Engineer: The surface this binder covers is a strand and a neighboring helix, with adjoining loops and a second helix at one edge, on a GCN5-related N-acetyltransferase from Bacillota. The binder is a helical miniprotein of 68 residues.

Target sequence: MQSEFTMTIGQYQISTEFERLQPDVVWRFLTEHSTWARGIPYETFYRTIQNSLNFGAYDDRGRQVGFARVVTDYGQFAYICDVFVLQQHRGRGLGKALMAAIMSHPALAQLRRYALDTADAQGLYARYGFRNLSDPSVHMEILSRSTDVWPRS

Starting binder: GPTIEDLEAKILIAKIATQIINELEKKKSKGEPVDEEDIKISKEKLKQTLEEIEELKKQLAEQEREAQ

Modelled complex:
Amino acid sequence: MQSEFTMTIGQYQISTEFERLQPDVVWRFLTEHSTWARGIPYETFYRTIQNSLNFGAYDDRGRQVGFARVVTDYGQFAYICDVFVLQQHRGRGLGKALMAAIMSHPALAQLRRYALDTADAQGLYARYGFRNLSDPSVHMEILSRSTDVWPRS
Amino acid sequence: GPTIEDLEAKILIAKIATQIINELEKKKSKGEPVDEEDIKISKEKLKQTLEEIEELKKQLAEQEREAQ
């Protein structure tokens, strides 16, 4: 449905092609190493990428080294999440490149609201116009613990 | 105030928008199906981003003069 793009940044490529994703690489990072998605089952993870616009970062050998996921209706809202770069590839501008690709994608260009949560990367996202909530008092959530919604083996 | 990092972020957006436009124009020239609205939106994004770059350059130059 949405156009798929490949962008070159230095020795890396960023692509929205679903078939180019390496789901085992992405899942293993999220379930084993992320603080926000630790313990996510593979089937749950796979459903998330099936229902999102995904941005993969790839090295010059075609191996996936970074990821970002956008949950969007392509009309009003986008939530940017699951942004990571594998440790050996950090410090090379890939986080900035993923964000620039998201902000340049035509299907994401004219939305009313772009949202994300970050524990420690506020400086990265501020470059693209993200600010703390202007009125936090109107925002509400139900947040379940992962142990309540993801089965343990 | 604006920073060099703010300018660098906008330059990267402009580079990527240009690559998207080039990819879409290349597909169109080959007769492949292309959503013309994507081309229009990407060109407007590039135009807006270039205007923001010029404004940031002015603001950074003004900051440098004020610091002297």

Analyst: The structures and the effects on binding are all computed predictions, with nothing measured. Each variant is compared with the parent sequence, meaning the best binder so far, and mutations are always in the binder.

Engineer: I only have budget for variants that improve binding. Does p.Glu5Asn with p.Leu12Pro qualify? In the binder's first helix, Glu5 rests against target Arg127, and Leu12 against target Ile9, Lys96, Ala97 and Ala100.

Analyst: It doesn't; predicted binding goes down. Asn5 still meets Arg127, but Pro12 only grazes Ala100. Proline probably both uncovers that patch and strains the helix, though its effect isn't isolated.

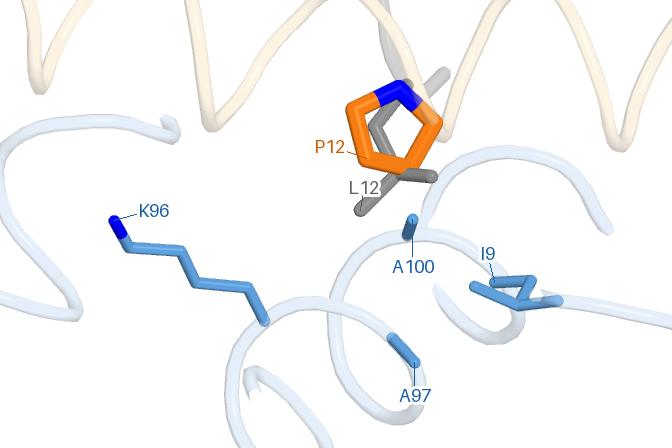
The p.Leu12Pro site, with the old side chain gray, the new one orange, and target Ile9, Lys96, Ala97 and Ala100 blue. Each close-up shows one of several predicted models, with close polar atoms joined by dashes; some don't hold up in repeat predictions, and the text doesn't count them.

Engineer: Binder Gln19 touches target Met7 and Thr8, hydrogen-bonding to the latter's backbone, while Lys45, in the binder's second helix, brushes target Met103. If I drop p.Gln19Asn with p.Lys45Ile, do I miss a better binder?

Analyst: No, drop it; modelled binding declines. Ile45 gains target Ser104 and Ala109, but Asn19 hardly reaches Thr8. The shorter amide loses the backbone bond, which may outweigh the new packing.

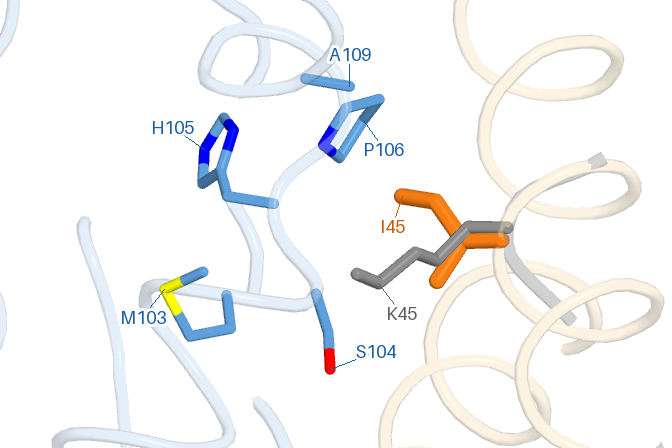
The p.Lys45Ile site beside target Met103, Ser104 and Ala109.

Engineer: What's the likely effect of p.Asp6Glu with p.Ile20Ala? Binder Asp6 forms a salt bridge with target Arg127, and Ile20 sits among target Phe5, Met7, Ser104 and Pro106.

Analyst: A large predicted loss. Glu6 leans on Arg127 and bridges to target Arg131, while Ala20 keeps only Phe5. Binder Ile13 also loses its backbone hydrogen bond to Ser104. Alanine plausibly leaves a mostly nonpolar hollow underfilled.

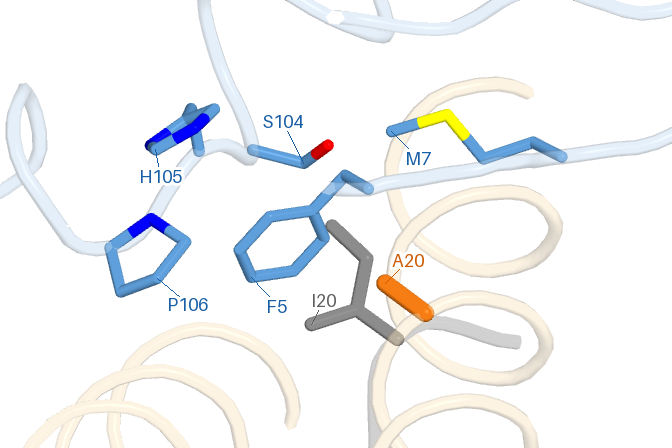
The p.Ile20Ala site among target Phe5, Met7, Ser104 and Pro106.

Engineer: Weaker or stronger: p.Asp6Glu with p.Glu23Gln? Binder Asp6 pairs with target Arg127, and Glu23 touches target Phe5 and hydrogen-bonds to the backbone of target Thr6.

Analyst: Stronger, in the prediction, so this becomes the parent sequence. Glu6 again bridges to target Arg131, and Gln23 keeps the Thr6 bond without the Phe5 contact. A neutral amide can both donate and accept hydrogen bonds, which may suit exposed backbone. Since both variants carry Glu6, the previous loss now points toward Ala20.

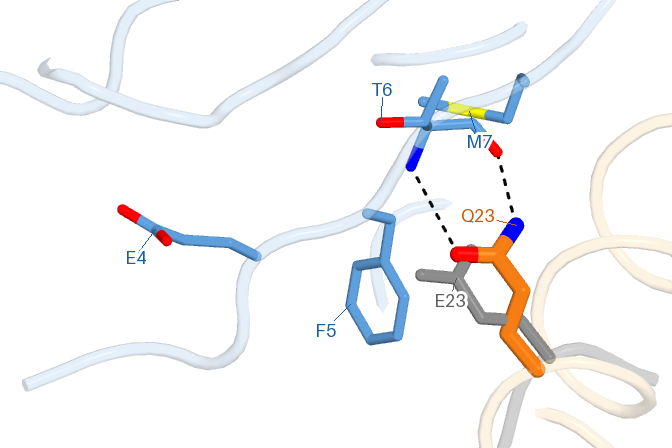
The p.Glu23Gln site beside target Phe5 and Thr6.

Engineer: What does p.Asp38Phe with p.Ser42Ile do to binding? In the binder's second helix, Asp38 hydrogen-bonds to target Ser3 and lies against target Pro106, which Ser42 skims.

Analyst: It weakens predicted binding. Phe38 spreads over target Gln2, Ser3, Pro106 and Ala107, while Ile42 makes only glancing contact. Added bulk on these loops apparently doesn't repay the lost hydrogen bond.

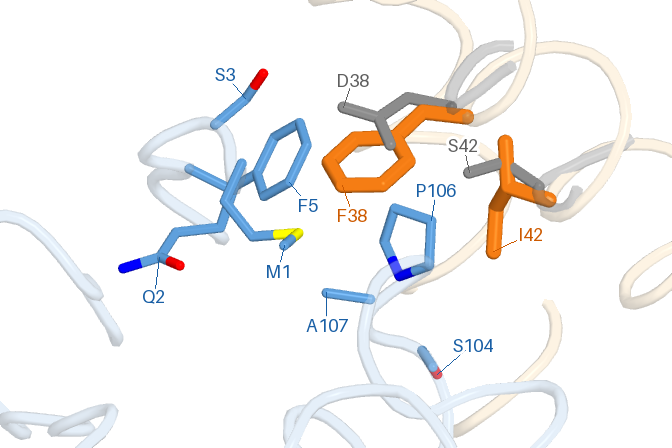
The p.Asp38Phe and p.Ser42Ile sites near target Ser3, Pro106 and Ala107.

Engineer: I'm deciding whether to order p.Gln23Asn with p.Leu24Arg. Binder Gln23 holds the target's Thr6 backbone, and Leu24 covers target Phe5. Does it bind better or worse than the parent sequence?

Analyst: Far worse; computed binding drops sharply. Asn23 loses the bond, Arg24 leaves Phe5, and binder Ile20 slips off target Met7 and Pro106. The amide is probably too short, and arginine a poor substitute for nonpolar cover.

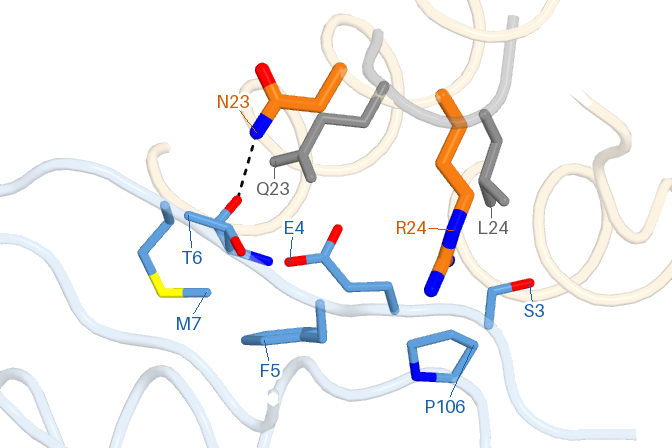
The p.Gln23Asn and p.Leu24Arg sites near target Glu4, Phe5 and Thr6.

Engineer: Does p.Ile20Tyr with p.Leu24Phe qualify for my budget? Both binder residues touch target Phe5, and Ile20 also meets target Met7, Ser104 and Pro106.

Analyst: It doesn't; predicted binding falls steeply. Both rings add contacts, including a hydrogen bond from Tyr20 to the backbone of target Ala101, yet binder Ile13 and Ile16 lose Ser104. The extra bulk may prop the helix away from its seat.

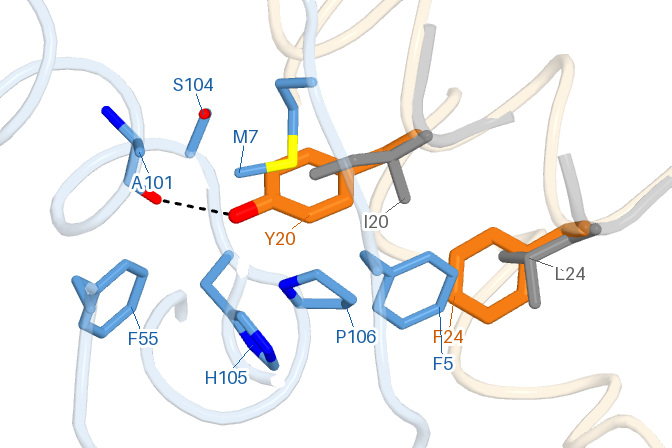
The p.Ile20Tyr and p.Leu24Phe sites among target Phe5, Ala101, Ser104 and Pro106.

Engineer: I'm tempted to drop p.Glu6Asp with p.Thr18Val. Binder Glu6 contacts target Arg127 and Arg131, while Thr18 has no consistent partner. Would I miss a better binder?

Analyst: No, it's predicted to bind about the same. Asp6 bridges to Arg127 again, and Val18 stays unengaged. Either acid seems adequate, which hints that Gln23 matters more in the earlier gain.

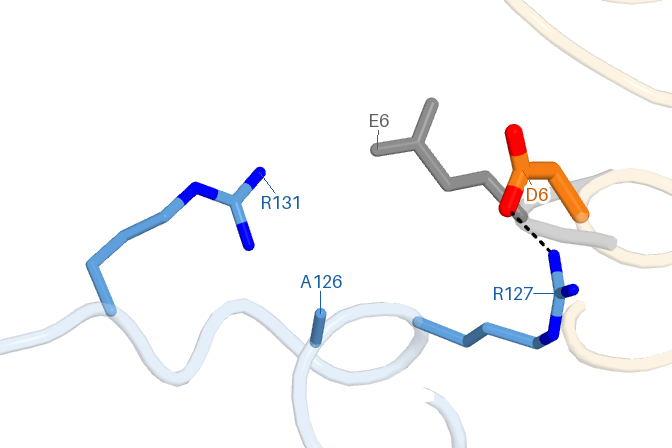
The p.Glu6Asp site beside target Arg127 and Arg131.

Engineer: What's the likely effect of p.Glu5Asp with p.Ile41Lys? Binder Glu5 lies against target Arg127, and Ile41 against target Pro106 and Gln110.

Analyst: No real change is expected, so the parent sequence stays. Asp5 adds a salt bridge to Arg127, and Lys41 keeps Pro106 while trading Gln110 for target Ala109. These peripheral positions look tolerant, although opposing effects could be cancelling.

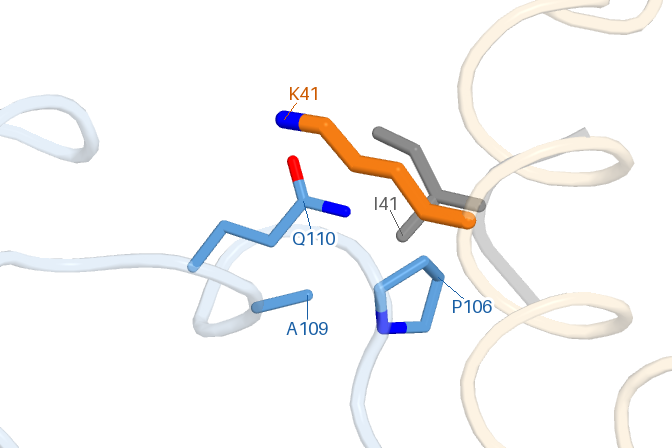
The p.Ile41Lys site beside target Pro106, Ala109 and Gln110.

Engineer: Weaker or stronger: p.Leu24Trp with p.Lys45Ile? In the parent sequence, Leu24 touches target Phe5, and Lys45 hydrogen-bonds to the backbone of target Met103.

Analyst: Much weaker, by prediction. The binder has no reliable placement, so contacts can't explain the result. Isoleucine cannot make lysine's side-chain bond, and tryptophan might crowd Phe5, but that is conjecture.

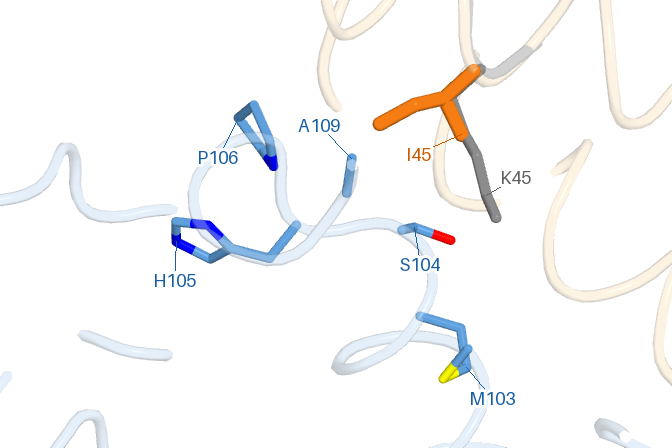
The p.Lys45Ile site near target Met103 and Ser104, with the variant laid onto the parent's pose.

Engineer: What does p.Ile16Arg with p.Lys45Ala do? Binder Ile16 nestles among target Met7, Ile9, Ala100, Ala101 and Ser104, and Lys45 has that bond to target Met103.

Analyst: It greatly weakens predicted binding, and again the placement is too uncertain to read contacts from. Burying a charge in a nonpolar groove is a likely cause, though removing Lys45 may contribute.

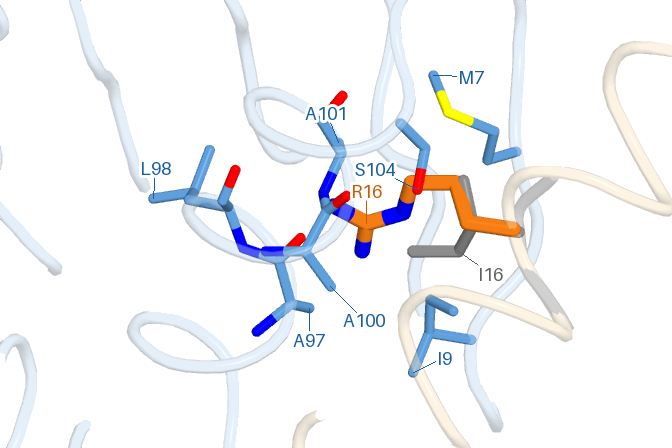
The p.Ile16Arg site near target Met7, Ile9 and Ala100, with the variant laid onto the parent's pose.

Engineer: I might order p.Ala17Gly with p.Gln19Met. Binder Ala17 grazes target Ser104, while Gln19 meets target Met7 and bonds to the target's Thr8 backbone. Better or worse than the parent sequence?

Analyst: Neither; modelled binding is about the same, and it isn't carried forward. Gly17 still grazes Ser104, and Met19 keeps Met7 without the hydrogen bond. Packing by a long, flexible side chain may make up for that bond.

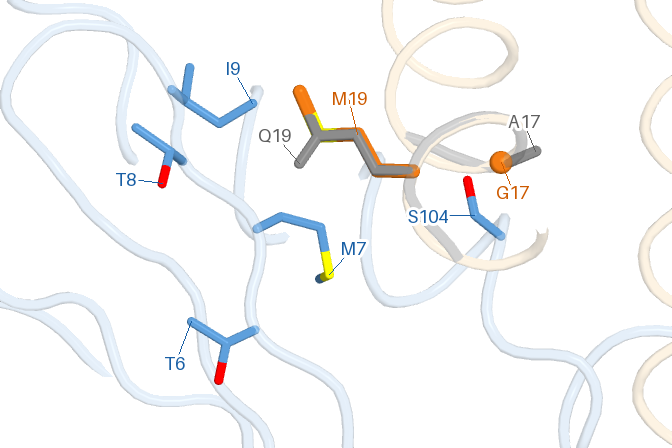
The p.Ala17Gly and p.Gln19Met sites near target Met7, Thr8 and Ser104.

Engineer: Does p.Ile16Met with p.Ala17Leu earn a place in the budget? Binder Ile16 spans target Met7, Ile9, Ala100, Ala101 and Ser104, the last of which Ala17 only just reaches.

Analyst: It does; predicted binding goes up, making this the parent sequence. Met16 gives up Ile9 and Ser104 but adds target Ala97, while Leu17 settles against Ser104. Flexible methionine may fit the alanine-lined floor while leucine covers the spot it vacates. Neither can be credited alone.

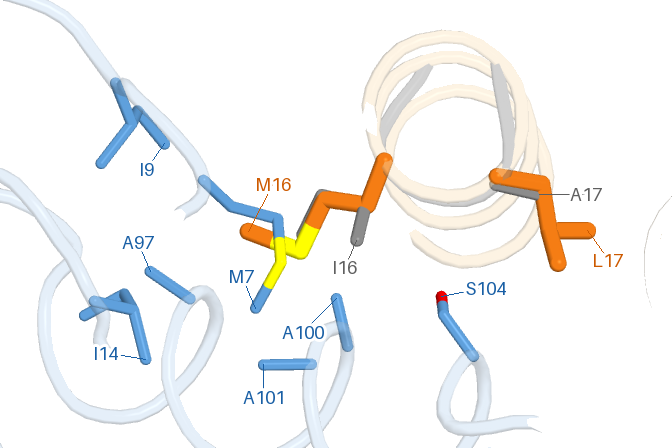
The p.Ile16Met and p.Ala17Leu sites among target Met7, Ala97, Ala100 and Ser104.

Engineer: Would dropping p.Ile20Trp with p.Ile41Val mean missing a better binder? Binder Ile20 still contacts target Phe5, Met7, Ser104 and Pro106, and Ile41 contacts target Pro106 and Gln110.

Analyst: No, drop it; computed binding declines sharply. Trp20 leaves Ser104 and Pro106 for target Ser3 and Glu4, binder Leu24 loses Phe5, and Val41 keeps only Pro106. Tryptophan seems too large for the hollow.

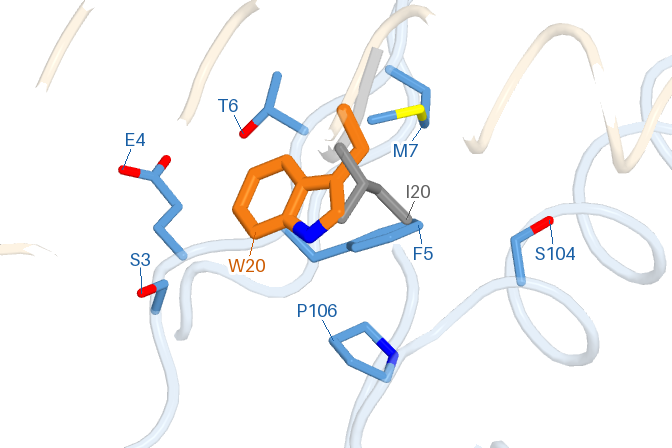
The p.Ile20Trp site among target Ser3, Glu4, Phe5 and Met7.

Engineer: What's the likely effect of p.Gln19Leu with p.Ile20Leu? Binder Gln19 touches target Met7 and bonds to target Thr8, and Ile20 occupies that same hollow.

Analyst: A large loss is predicted. Leu19 scarcely meets Thr8, Leu20 retains only target Phe5 and Pro106, and binder Leu24 loses Phe5. Leucine matches isoleucine in size, so branching may matter at position 20, though the losses at 19 could share the blame.

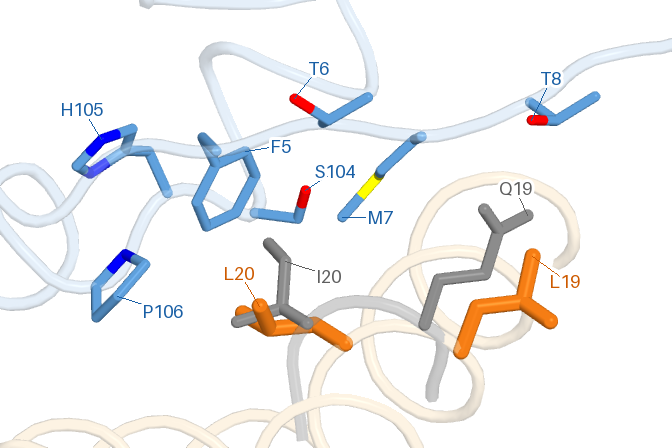
The p.Gln19Leu and p.Ile20Leu sites near target Phe5, Met7, Thr8 and Pro106.

Engineer: Weaker or stronger: p.Leu12Glu with p.Gln23Ser? Binder Leu12 rests on target Ile9 and Ala100, and Gln23 bonds to the target's Thr6 backbone.

Analyst: Weaker, as modelled. Glu12 keeps only Ala100, and Ser23 finds no lasting contact. A charge probably suits that nonpolar patch poorly, and serine, like asparagine, appears too short to reach the strand.

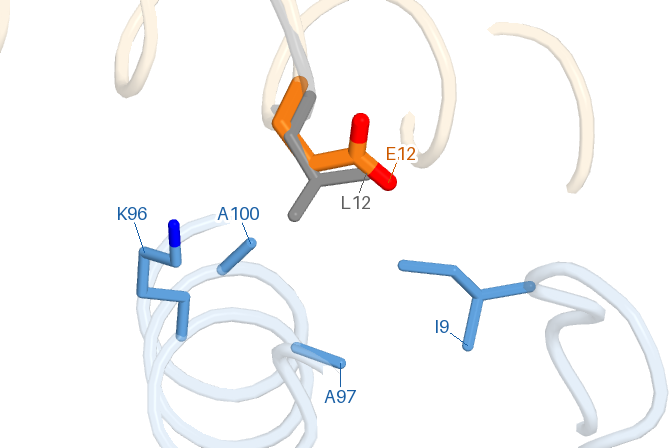
The p.Leu12Glu site beside target Ile9, Lys96 and Ala100.

Engineer: What does p.Met16Ile with p.Gln23Glu do to binding? Binder Met16 touches target Met7, Ala97, Ala100 and Ala101, and Gln23 has its bond to target Thr6.

Analyst: It weakens predicted binding. Ile16 regains target Ile9 and Ser104 but loses Ala97, and Glu23 touches target Phe5 without bonding to Thr6. Binder Leu17 remains, so Met16, Gln23 or both appear to contribute in their own right.

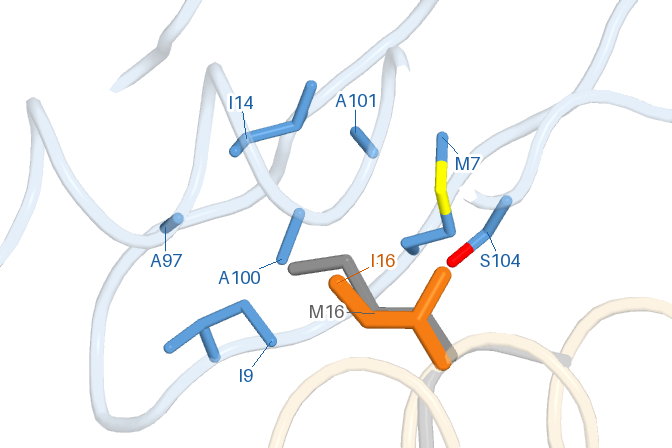
The p.Met16Ile site among target Met7, Ile9, Ala97 and Ser104.

Engineer: Which design comes out best overall?

Analyst: The one carrying p.Asp6Glu, p.Ile16Met, p.Ala17Leu and p.Glu23Gln. It is predicted to bind far better than the starting binder, with a confidently modelled interface.

Final binder: GPTIEELEAKILIAKMLTQIINQLEKKKSKGEPVDEEDIKISKEKLKQTLEEIEELKKQLAEQEREAQ

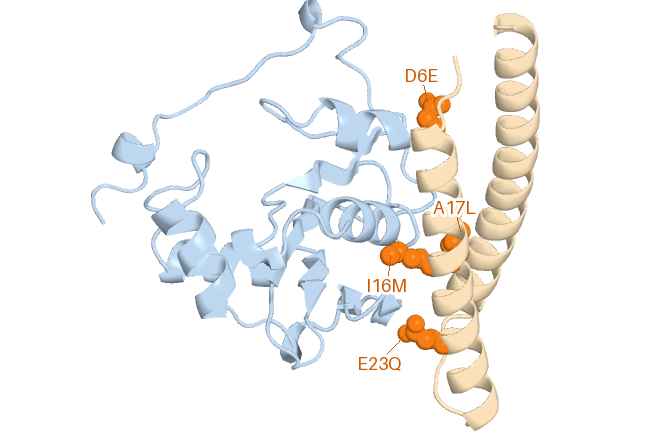
The final complex, with the target pale blue, the binder pale orange and the side chains that differ from the start as orange spheres.

Engineer: So what does this target want from a binder?

Analyst: The predictions favor a nonpolar helix face lying between the target's Met7 strand and its Ala100 helix. On the binder, that means leucine at 12, methionine at 16 paired with leucine at 17, isoleucine at 20, and leucine at 24 over target Phe5. Position 20 looks especially strict: variants with smaller, aromatic or differently branched residues there all fare far worse, though each carries a second mutation.

Along the strand, they favor glutamines at binder positions 19 and 23, long enough to reach the backbone of target Thr8 and Thr6, although methionine seems tolerated at 19. At the edges, they accept either acid at binder positions 5 and 6 near target Arg127, and favor keeping binder Asp38 by target Ser3.

They count against proline within the helix, charges at 12, 16 or 24, short polar side chains at 19 or 23, and aromatic rings at 20, 24 or 38, even where those rings add contacts.